Side-chain replacements in a nanobody directed at an archaeal PIN domain-containing protein

The starting design was a 120-residue nanobody (VHH) for which no reliable placement on its target, an archaeal PIN domain-containing protein, could be predicted. All structures and outcomes described here came from computation, not from experiment.

Target sequence: MSVIGLDTCSIIDIFRGDKSIKKFLINNNEVLSATILSYLELQFGINPDDKDHKEEQKYYDNFFSEILHFRLTDKACKKTSEIHWKLRKKGRKIDQFDCTIAGIFLSNGVNKILTRNTKHFERIDKIRVIRY

Starting nanobody: QVQLVESGGGLVQPGGSLRLSCAASGFTLSDYHMSWVRQAPGEGFEWVSSILFFGMVLDGDSAKGRFTTSRDDAKNTLYLQMSNLQPEDTGVYYCATDRGFGSRRQFDSWGQGTQVTVSS

Predicted starting complex, target first:
Amino acid sequence: MSVIGLDTCSIIDIFRGDKSIKKFLINNNEVLSATILSYLELQFGINPDDKDHKEEQKYYDNFFSEILHFRLTDKACKKTSEIHWKLRKKGRKIDQFDCTIAGIFLSNGVNKILTRNTKHFERIDKIRVIRY
Amino acid sequence: QVQLVESGGGLVQPGGSLRLSCAASGFTLSDYHMSWVRQAPGEGFEWVSSILFFGMVLDGDSAKGRFTTSRDDAKNTLYLQMSNLQPEDTGVYYCATDRGFGSRRQFDSWGQGTQVTVSS
């Protein structure tokens, strides 16, 4: 059973019931995984003083308690640095959040990322970008 | 014609159990995120639980450890197994198609509800 990584946009698309990601997930039997950085990105949309966001917070907490998700470890940090400098040697760079997400996944042996935004990850060696 | 029909509510003593059913017609339940939502007398709606279209269940605080949400695709029916019921669980329970994030979501279709009353 292979593992596929979700970025933040694909997680949001799951919550929204997006038809394209639904079709992909119904037709594929891969184990879904996420990173703590996507949890952090979702937290940016949560105002702790907003009563309406309290239920949304519970939804995110429950989702992340059920899905395999990876932390930002020392190993992941080093992998992120390797990705950053390899891209820089080629005269390229990507968003630091996306670079870190890839570093976390690669440090855990996950090389497939399911995303709507293929440009975010397509330049990273060893990452197979799956669009939906 | 899209319809959701809840059933299985009733009067039960504290500590008791009930199994709610939500029969869907006019659409396939597994194509949608489905949610249980309840409303106590004089209060707003509270999200109880959801089942995502790929089968993952998300439980709200009221459901954790006591309620189990499941889906029978062959019968096109959503279930809520409730145990250890307490008076504060009293209310009308609805099933609904869920367009978004938890109880803040605007549900596209929902049923008439089924009354659950927990009292001595």
């Amino acid at each position: 059973m292979s593992v596929i990584g979700l970025d933040t946009c694909s997680i949001i698309d799951i919550f929204r019931g997006d038809k394209s990601i639904k079709k992909f997930l119904i037709n594929n039997n891969e184990v879904l995984s996420a990173t703590i950085l996507s949890y952090l990105e979702l937290q940016f949309g949560i105002n702790p003083d907003d009563k309406d966001h309290k239920e949304e917070q519970k939804y995110y907490d429950n989702f992340f308690s059920e899905i395999l998700h990876f932390r930002l470890t020392d190993k992941a940090c080093k992998k992120t640095s390797e990705i950053h400098w390899k891209l820089r040697k080629k005269g390229r760079k990507i968003d630091q959040f996306d670079c870190t997400i890839a570093g976390i996944f690669l440090s855990n042996g996950v090389n497939k990322i399911l995303t709507r935004n293929t440009k975010h990850f397509e330049r990273i060696d060893k990452i197979r970008v799956i669009r939906y | 014609q899209v319809q959701l029909v809840e059933s299985g509510g009733g009067l039960v003593q504290p500590g008791g159990s009930l199994r709610l059913s939500c029969a869907a017609s006019g659409f396939t339940l597994s194509d949608y995120h489905m949610s249980w939502v309840r409303q106590a007398p004089g209060e707003g709606f509270e999200w109880v639980s959801s089942i995502l279209f790929f089968g993952m269940v998300l439980d709200g605080d009221s459901a954790k450890g006591r309620f189990t949400t499941s889906r029978d695709d062959a019968k096109n029916t959503l279930y809520l197994q409730m145990s250890n019921l307490q008076p504060e669980d009293t209310g009308v329970y609805y099933c609904a198609t869920d367009r978004g994030f938890g109880s803040r979501r605007q549900f596209d279709s929902w049923g008439q509800g089924t009354q659950v009353t927990v009292s001595s």

Residues were numbered sequentially along each chain, not by an antibody scheme. Each round made one replacement in the nanobody and compared the result with the incumbent, the best design up to that point.

1. The F53→N variant, altered in CDR2, was expected to bind far more tightly than the starting design. The complex now took a definite shape, with N53 hydrogen-bonded to the backbone of target loop residue G17 and resting against target K22. A small amide probably suited this exposed backbone, to which a phenyl ring could offer no hydrogen bond. The variant became the incumbent.

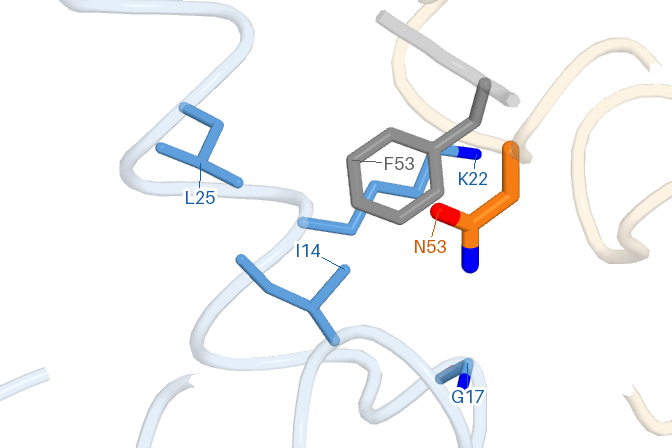
F53→N is shown with target I14, G17, K22 and L25, the old side chain in gray, the new in orange and target residues in blue. In every panel, a dashed line is a polar contact in that particular model; some don't hold up in repeat predictions, and the text doesn't count them.

2. R105→H, in CDR3, gave a predicted looser binder than the incumbent and was discarded. Arginine had lain against E55 and Y59 on a target helix, whereas histidine made no persistent contact, perhaps for lack of reach. The nanobody also shifted, and its M56 lost contact with target E66.

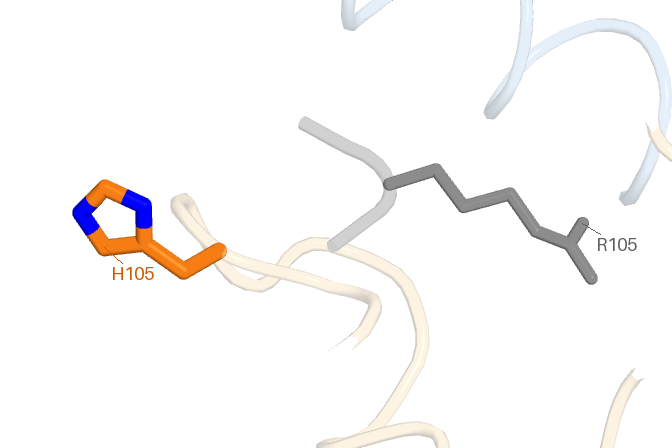
R105→H is shown with the old binder superposed on the new pose and no target residue near enough to draw.

3. H33→S, in CDR1, likely made a far poorer binder and was not kept. Histidine had hydrogen-bonded to the backbone of target I14 and F15 and leaned on G17; with serine, the complex could no longer be placed reliably. The hydroxyl may have been too short to reach those backbone groups.

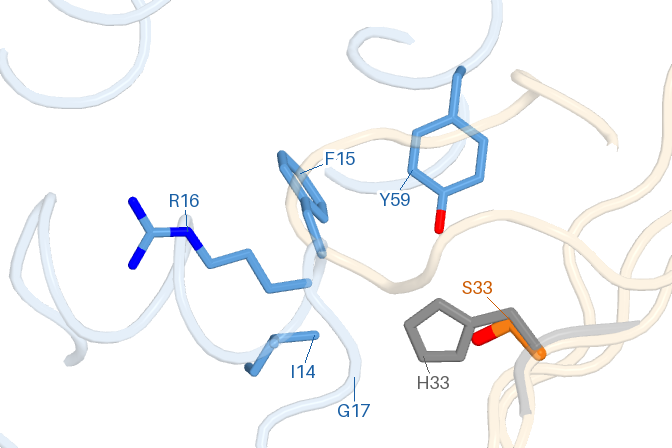
H33→S is shown with target I14, F15, R16, G17 and Y59, the variant superposed on the earlier pose.

4. Set against the incumbent, the CDR2 variant F54→V proved far inferior in predicted binding and was dropped. Phenylalanine had covered target I14 and L25, and valine left the binding arrangement uncertain. Although hydrophobic, valine was presumably too small to span this patch.

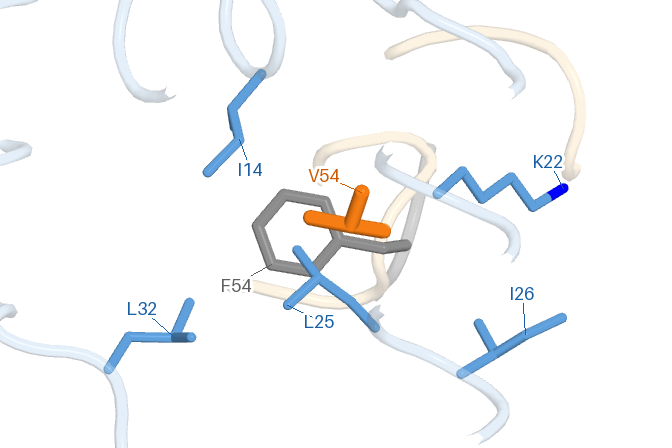
F54→V is shown with target I14, K22, L25, I26 and L32.

5. F54→K was expected to bind far more weakly than the incumbent and was rejected. Again, no dependable arrangement emerged once the ring against target I14 and L25 was gone. Lysine had length, but it offered little flat surface, and its charge would probably be costly among aliphatic side chains.

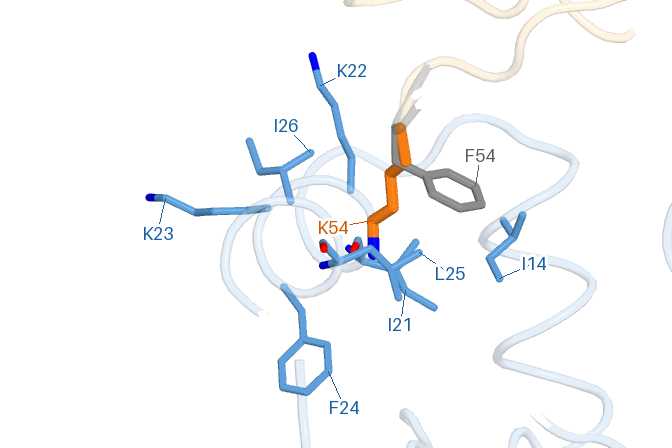
F54→K is shown with target I14 and I21 through I26, the variant superposed on the earlier pose.

6. With N53→W, the nanobody was modelled as a far looser binder, so asparagine stayed. The incumbent's hydrogen bond to target G17 and contact with K22 gave way to an ill-defined complex. Together with the original phenylalanine, this suggested that the site did not accommodate large aromatic rings.

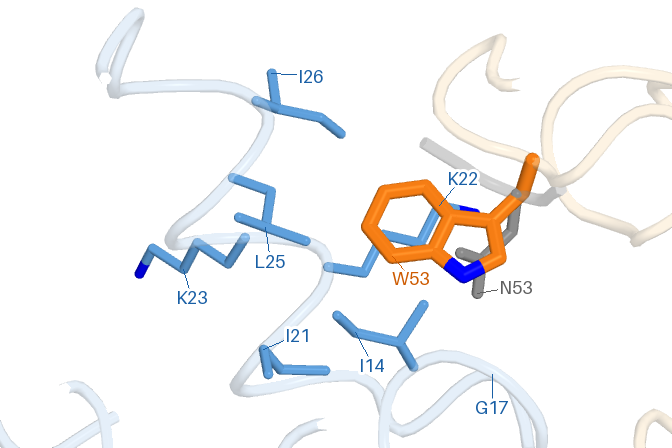
N53→W is shown with target I14, G17, I21, K22, K23, L25 and I26.

7. R105→Y likely made a poorer binder and was set aside. Tyrosine touched target E56 in place of arginine's partners, E55 and Y59. Neither ring tried here reproduced those contacts, suggesting that a long, flexible, cationic side chain better suited this acidic stretch, although arginine had formed no salt bridge there.

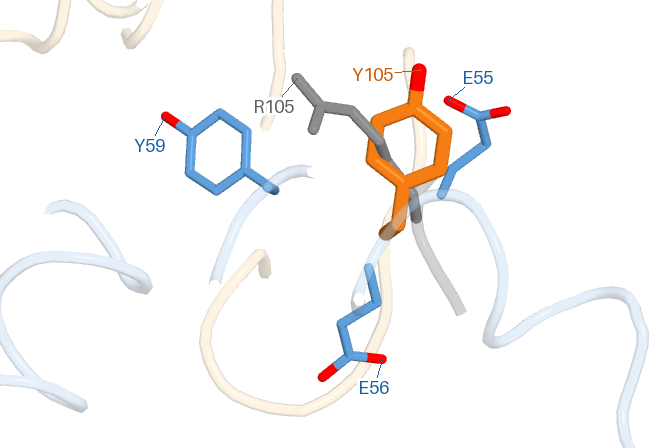
R105→Y is shown with target E55, E56 and Y59.

8. The CDR3 variant F101→P was superior to the incumbent in computed binding and took its place. Phenylalanine had contacted target I12 and F15; proline kept F15, gave up I12 and gained Y59 and Y60. Its compact ring probably nestled well among these three aromatic residues, and may also have stiffened the loop.

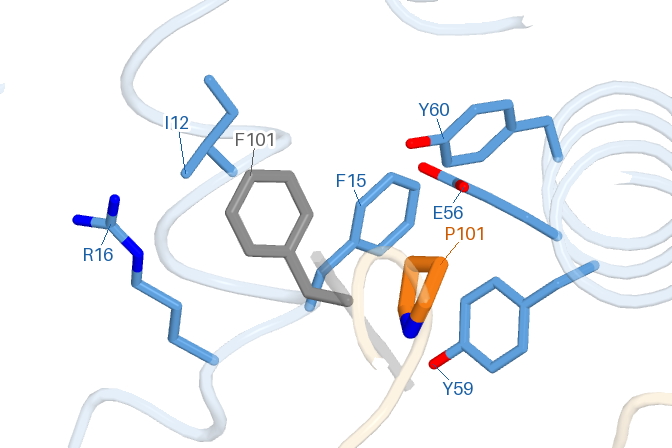
F101→P is shown with target I12, F15, R16, E56, Y59 and Y60.

9. F54→L was expected to bind more weakly than the new incumbent and was not adopted. Phenylalanine now reached target I14, L25 and L32, of which leucine retained only I14. Hydrogen bonds appeared from nanobody H33 and D59 to target G17 and N62, respectively, while a salt bridge between nanobody R104 and target D52 disappeared. Leucine cost less than valine or lysine had, but apparently still underfilled the patch.

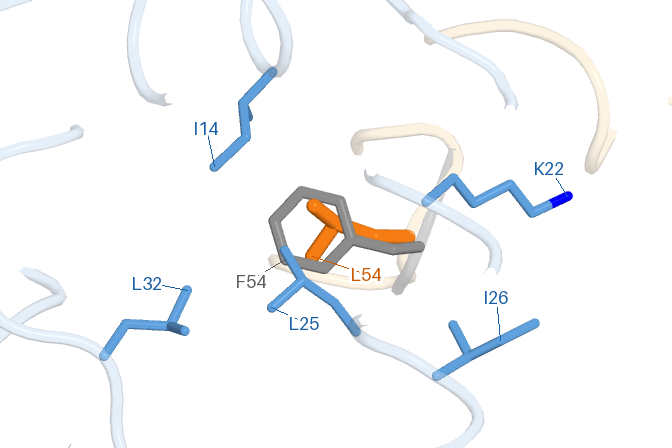
F54→L is shown with target I14, K22, L25, I26 and L32.

10. D31→P, in CDR1, produced a far looser binder by prediction and was discarded. Aspartate had formed a salt bridge with target K22, and the proline variant had no trustworthy placement. Loss of the charge was a plausible cause, though proline could also have distorted the loop.

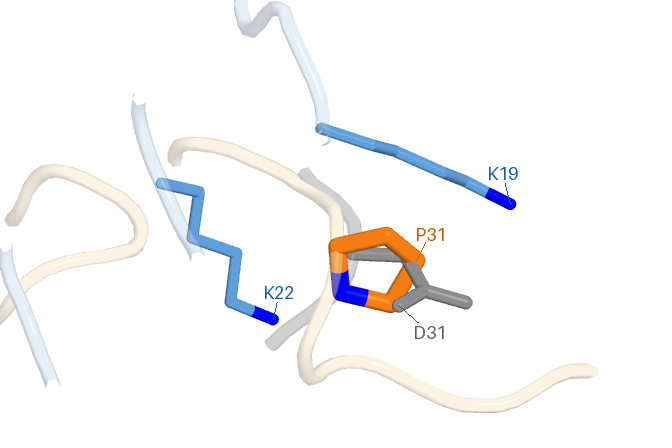
D31→P is shown with target K19 and K22, the variant superposed on the earlier pose.

11. H33→N likely made a far better binder and became the incumbent. Asparagine preserved the hydrogen bonds to the backbone of target I14 and F15 but gave up histidine's contact with G17. Nanobody D31, W47 and N53 gained contacts with target K19, Y59 and G17, respectively, while the bridge from nanobody R104 to target D52 was lost. The amide may have supplied the reach that serine lacked with less bulk than histidine, letting its neighbours settle closer.

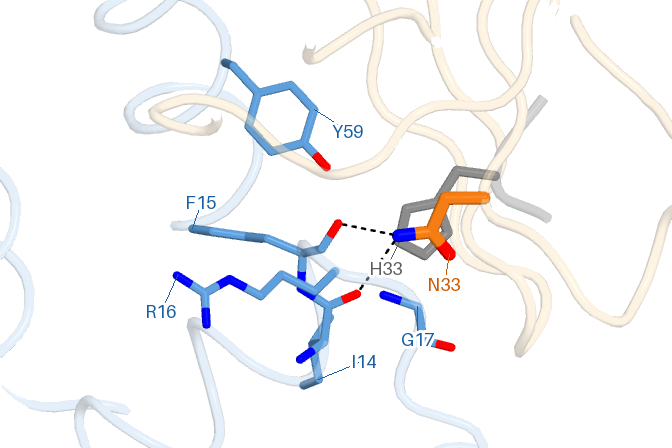
H33→N is shown with target I14, F15, R16, G17 and Y59.

12. The N53→P variant was far inferior in modelled binding and was rejected. Proline touched target K22 and I26 but lost both the hydrogen bond and the close contact with G17. CDR1 was affected too: D31 left target K19 and gained a backbone hydrogen bond to K22, while S30 lost its own. Small size alone therefore seemed insufficient at position 53, where asparagine's polar group probably mattered.

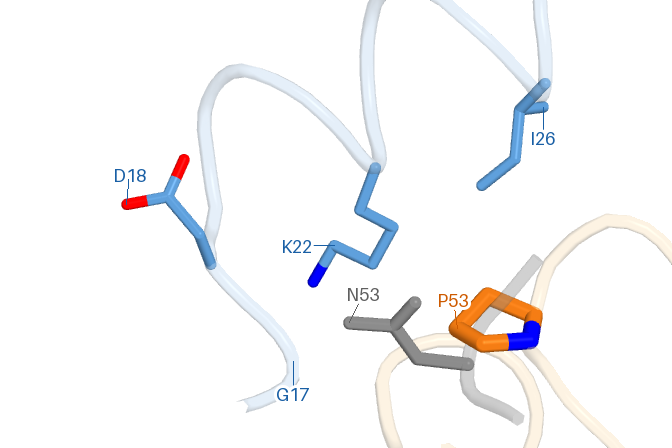
N53→P is shown with target G17, D18, K22 and I26.

13. G102→Y, in CDR3, was expected to bind far more weakly and was dropped. Glycine had only grazed target E56 and Y60. Tyrosine instead met target I67 as the nanobody moved, and its neighbour P101 lost contact with target F15. The original arrangement probably had no room for the ring, or needed glycine's backbone flexibility.

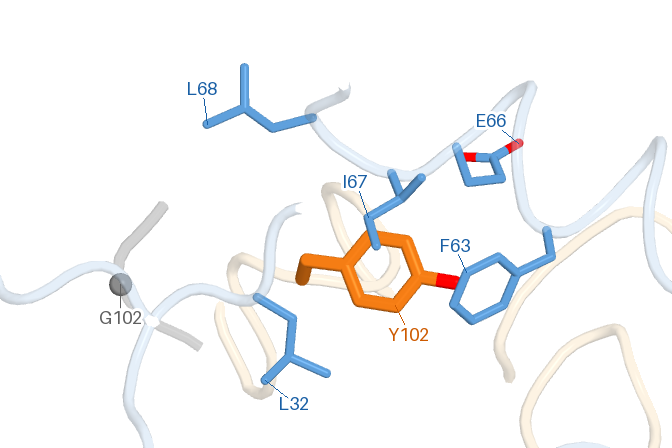
G102→Y is shown with target L32, F63, E66, I67 and L68, the old binder superposed on the new pose.

14. R99→D, also in CDR3, gave a binder predicted to be about as tight as the incumbent, which was retained. Both side chains merely brushed target F15 and R16. Such marginal contact may explain why reversing the charge mattered so little.

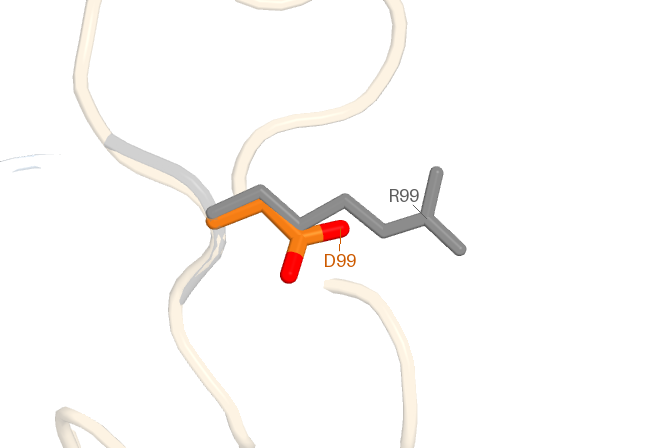
R99→D is shown with no target residue near enough to draw.

15. S30→N, in CDR1, was likely on par with the incumbent and was not carried forward. Both residues hydrogen-bonded to target K22 through their own backbone, which presumably made the side chain unimportant.

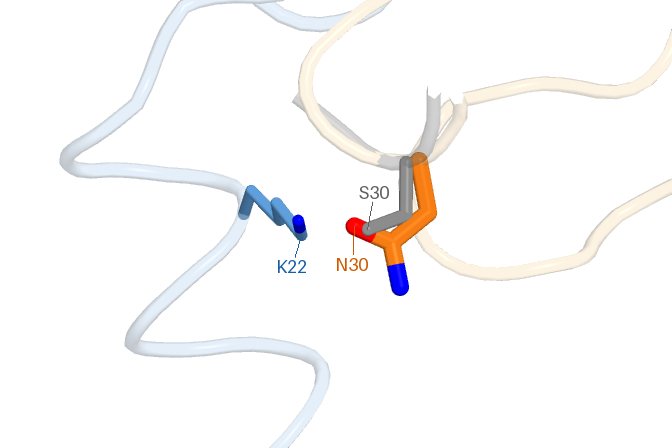
S30→N is shown with target K22.

The best design was that of round 11, combining F53→N, F101→P and H33→N. It had a confidently modelled interface and was predicted to bind far better than the starting nanobody.

Final nanobody: QVQLVESGGGLVQPGGSLRLSCAASGFTLSDYNMSWVRQAPGEGFEWVSSILNFGMVLDGDSAKGRFTTSRDDAKNTLYLQMSNLQPEDTGVYYCATDRGPGSRRQFDSWGQGTQVTVSS

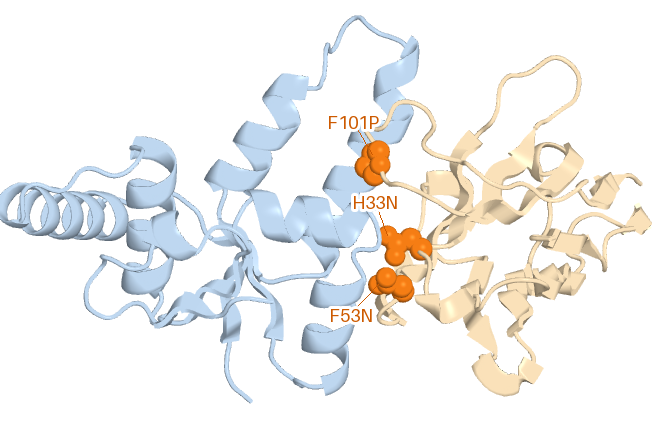
The final complex is shown with the target in pale blue, the nanobody in pale orange and side chains differing from the start as orange spheres.

The predictions favored a binder that satisfied the exposed backbone of target I14, F15 and G17 with compact amides at positions 33 and 53, supported by a main-chain hydrogen bond from nanobody G100 to F15. They favored a broad aromatic ring at 54 over target I14, L25 and L32, aspartate at 31 beside target K19 and K22, and proline at 101 among target F15, Y59 and Y60. Glycine was preferred at 102, as was arginine at 105, although the latter was not among the final contacts. Nanobody W47, L52, M56, L58, D59 and D61 lined the target helix from E55 to E66, with D61 bridging to K58, but their preferences went untested.

Positions 30 and 99 tolerated the replacements tried. The choices to avoid, on these predictions, were serine at 33, aromatics or proline at 53, smaller or charged residues at 54, proline at 31, tyrosine at 102, and histidine or tyrosine at 105.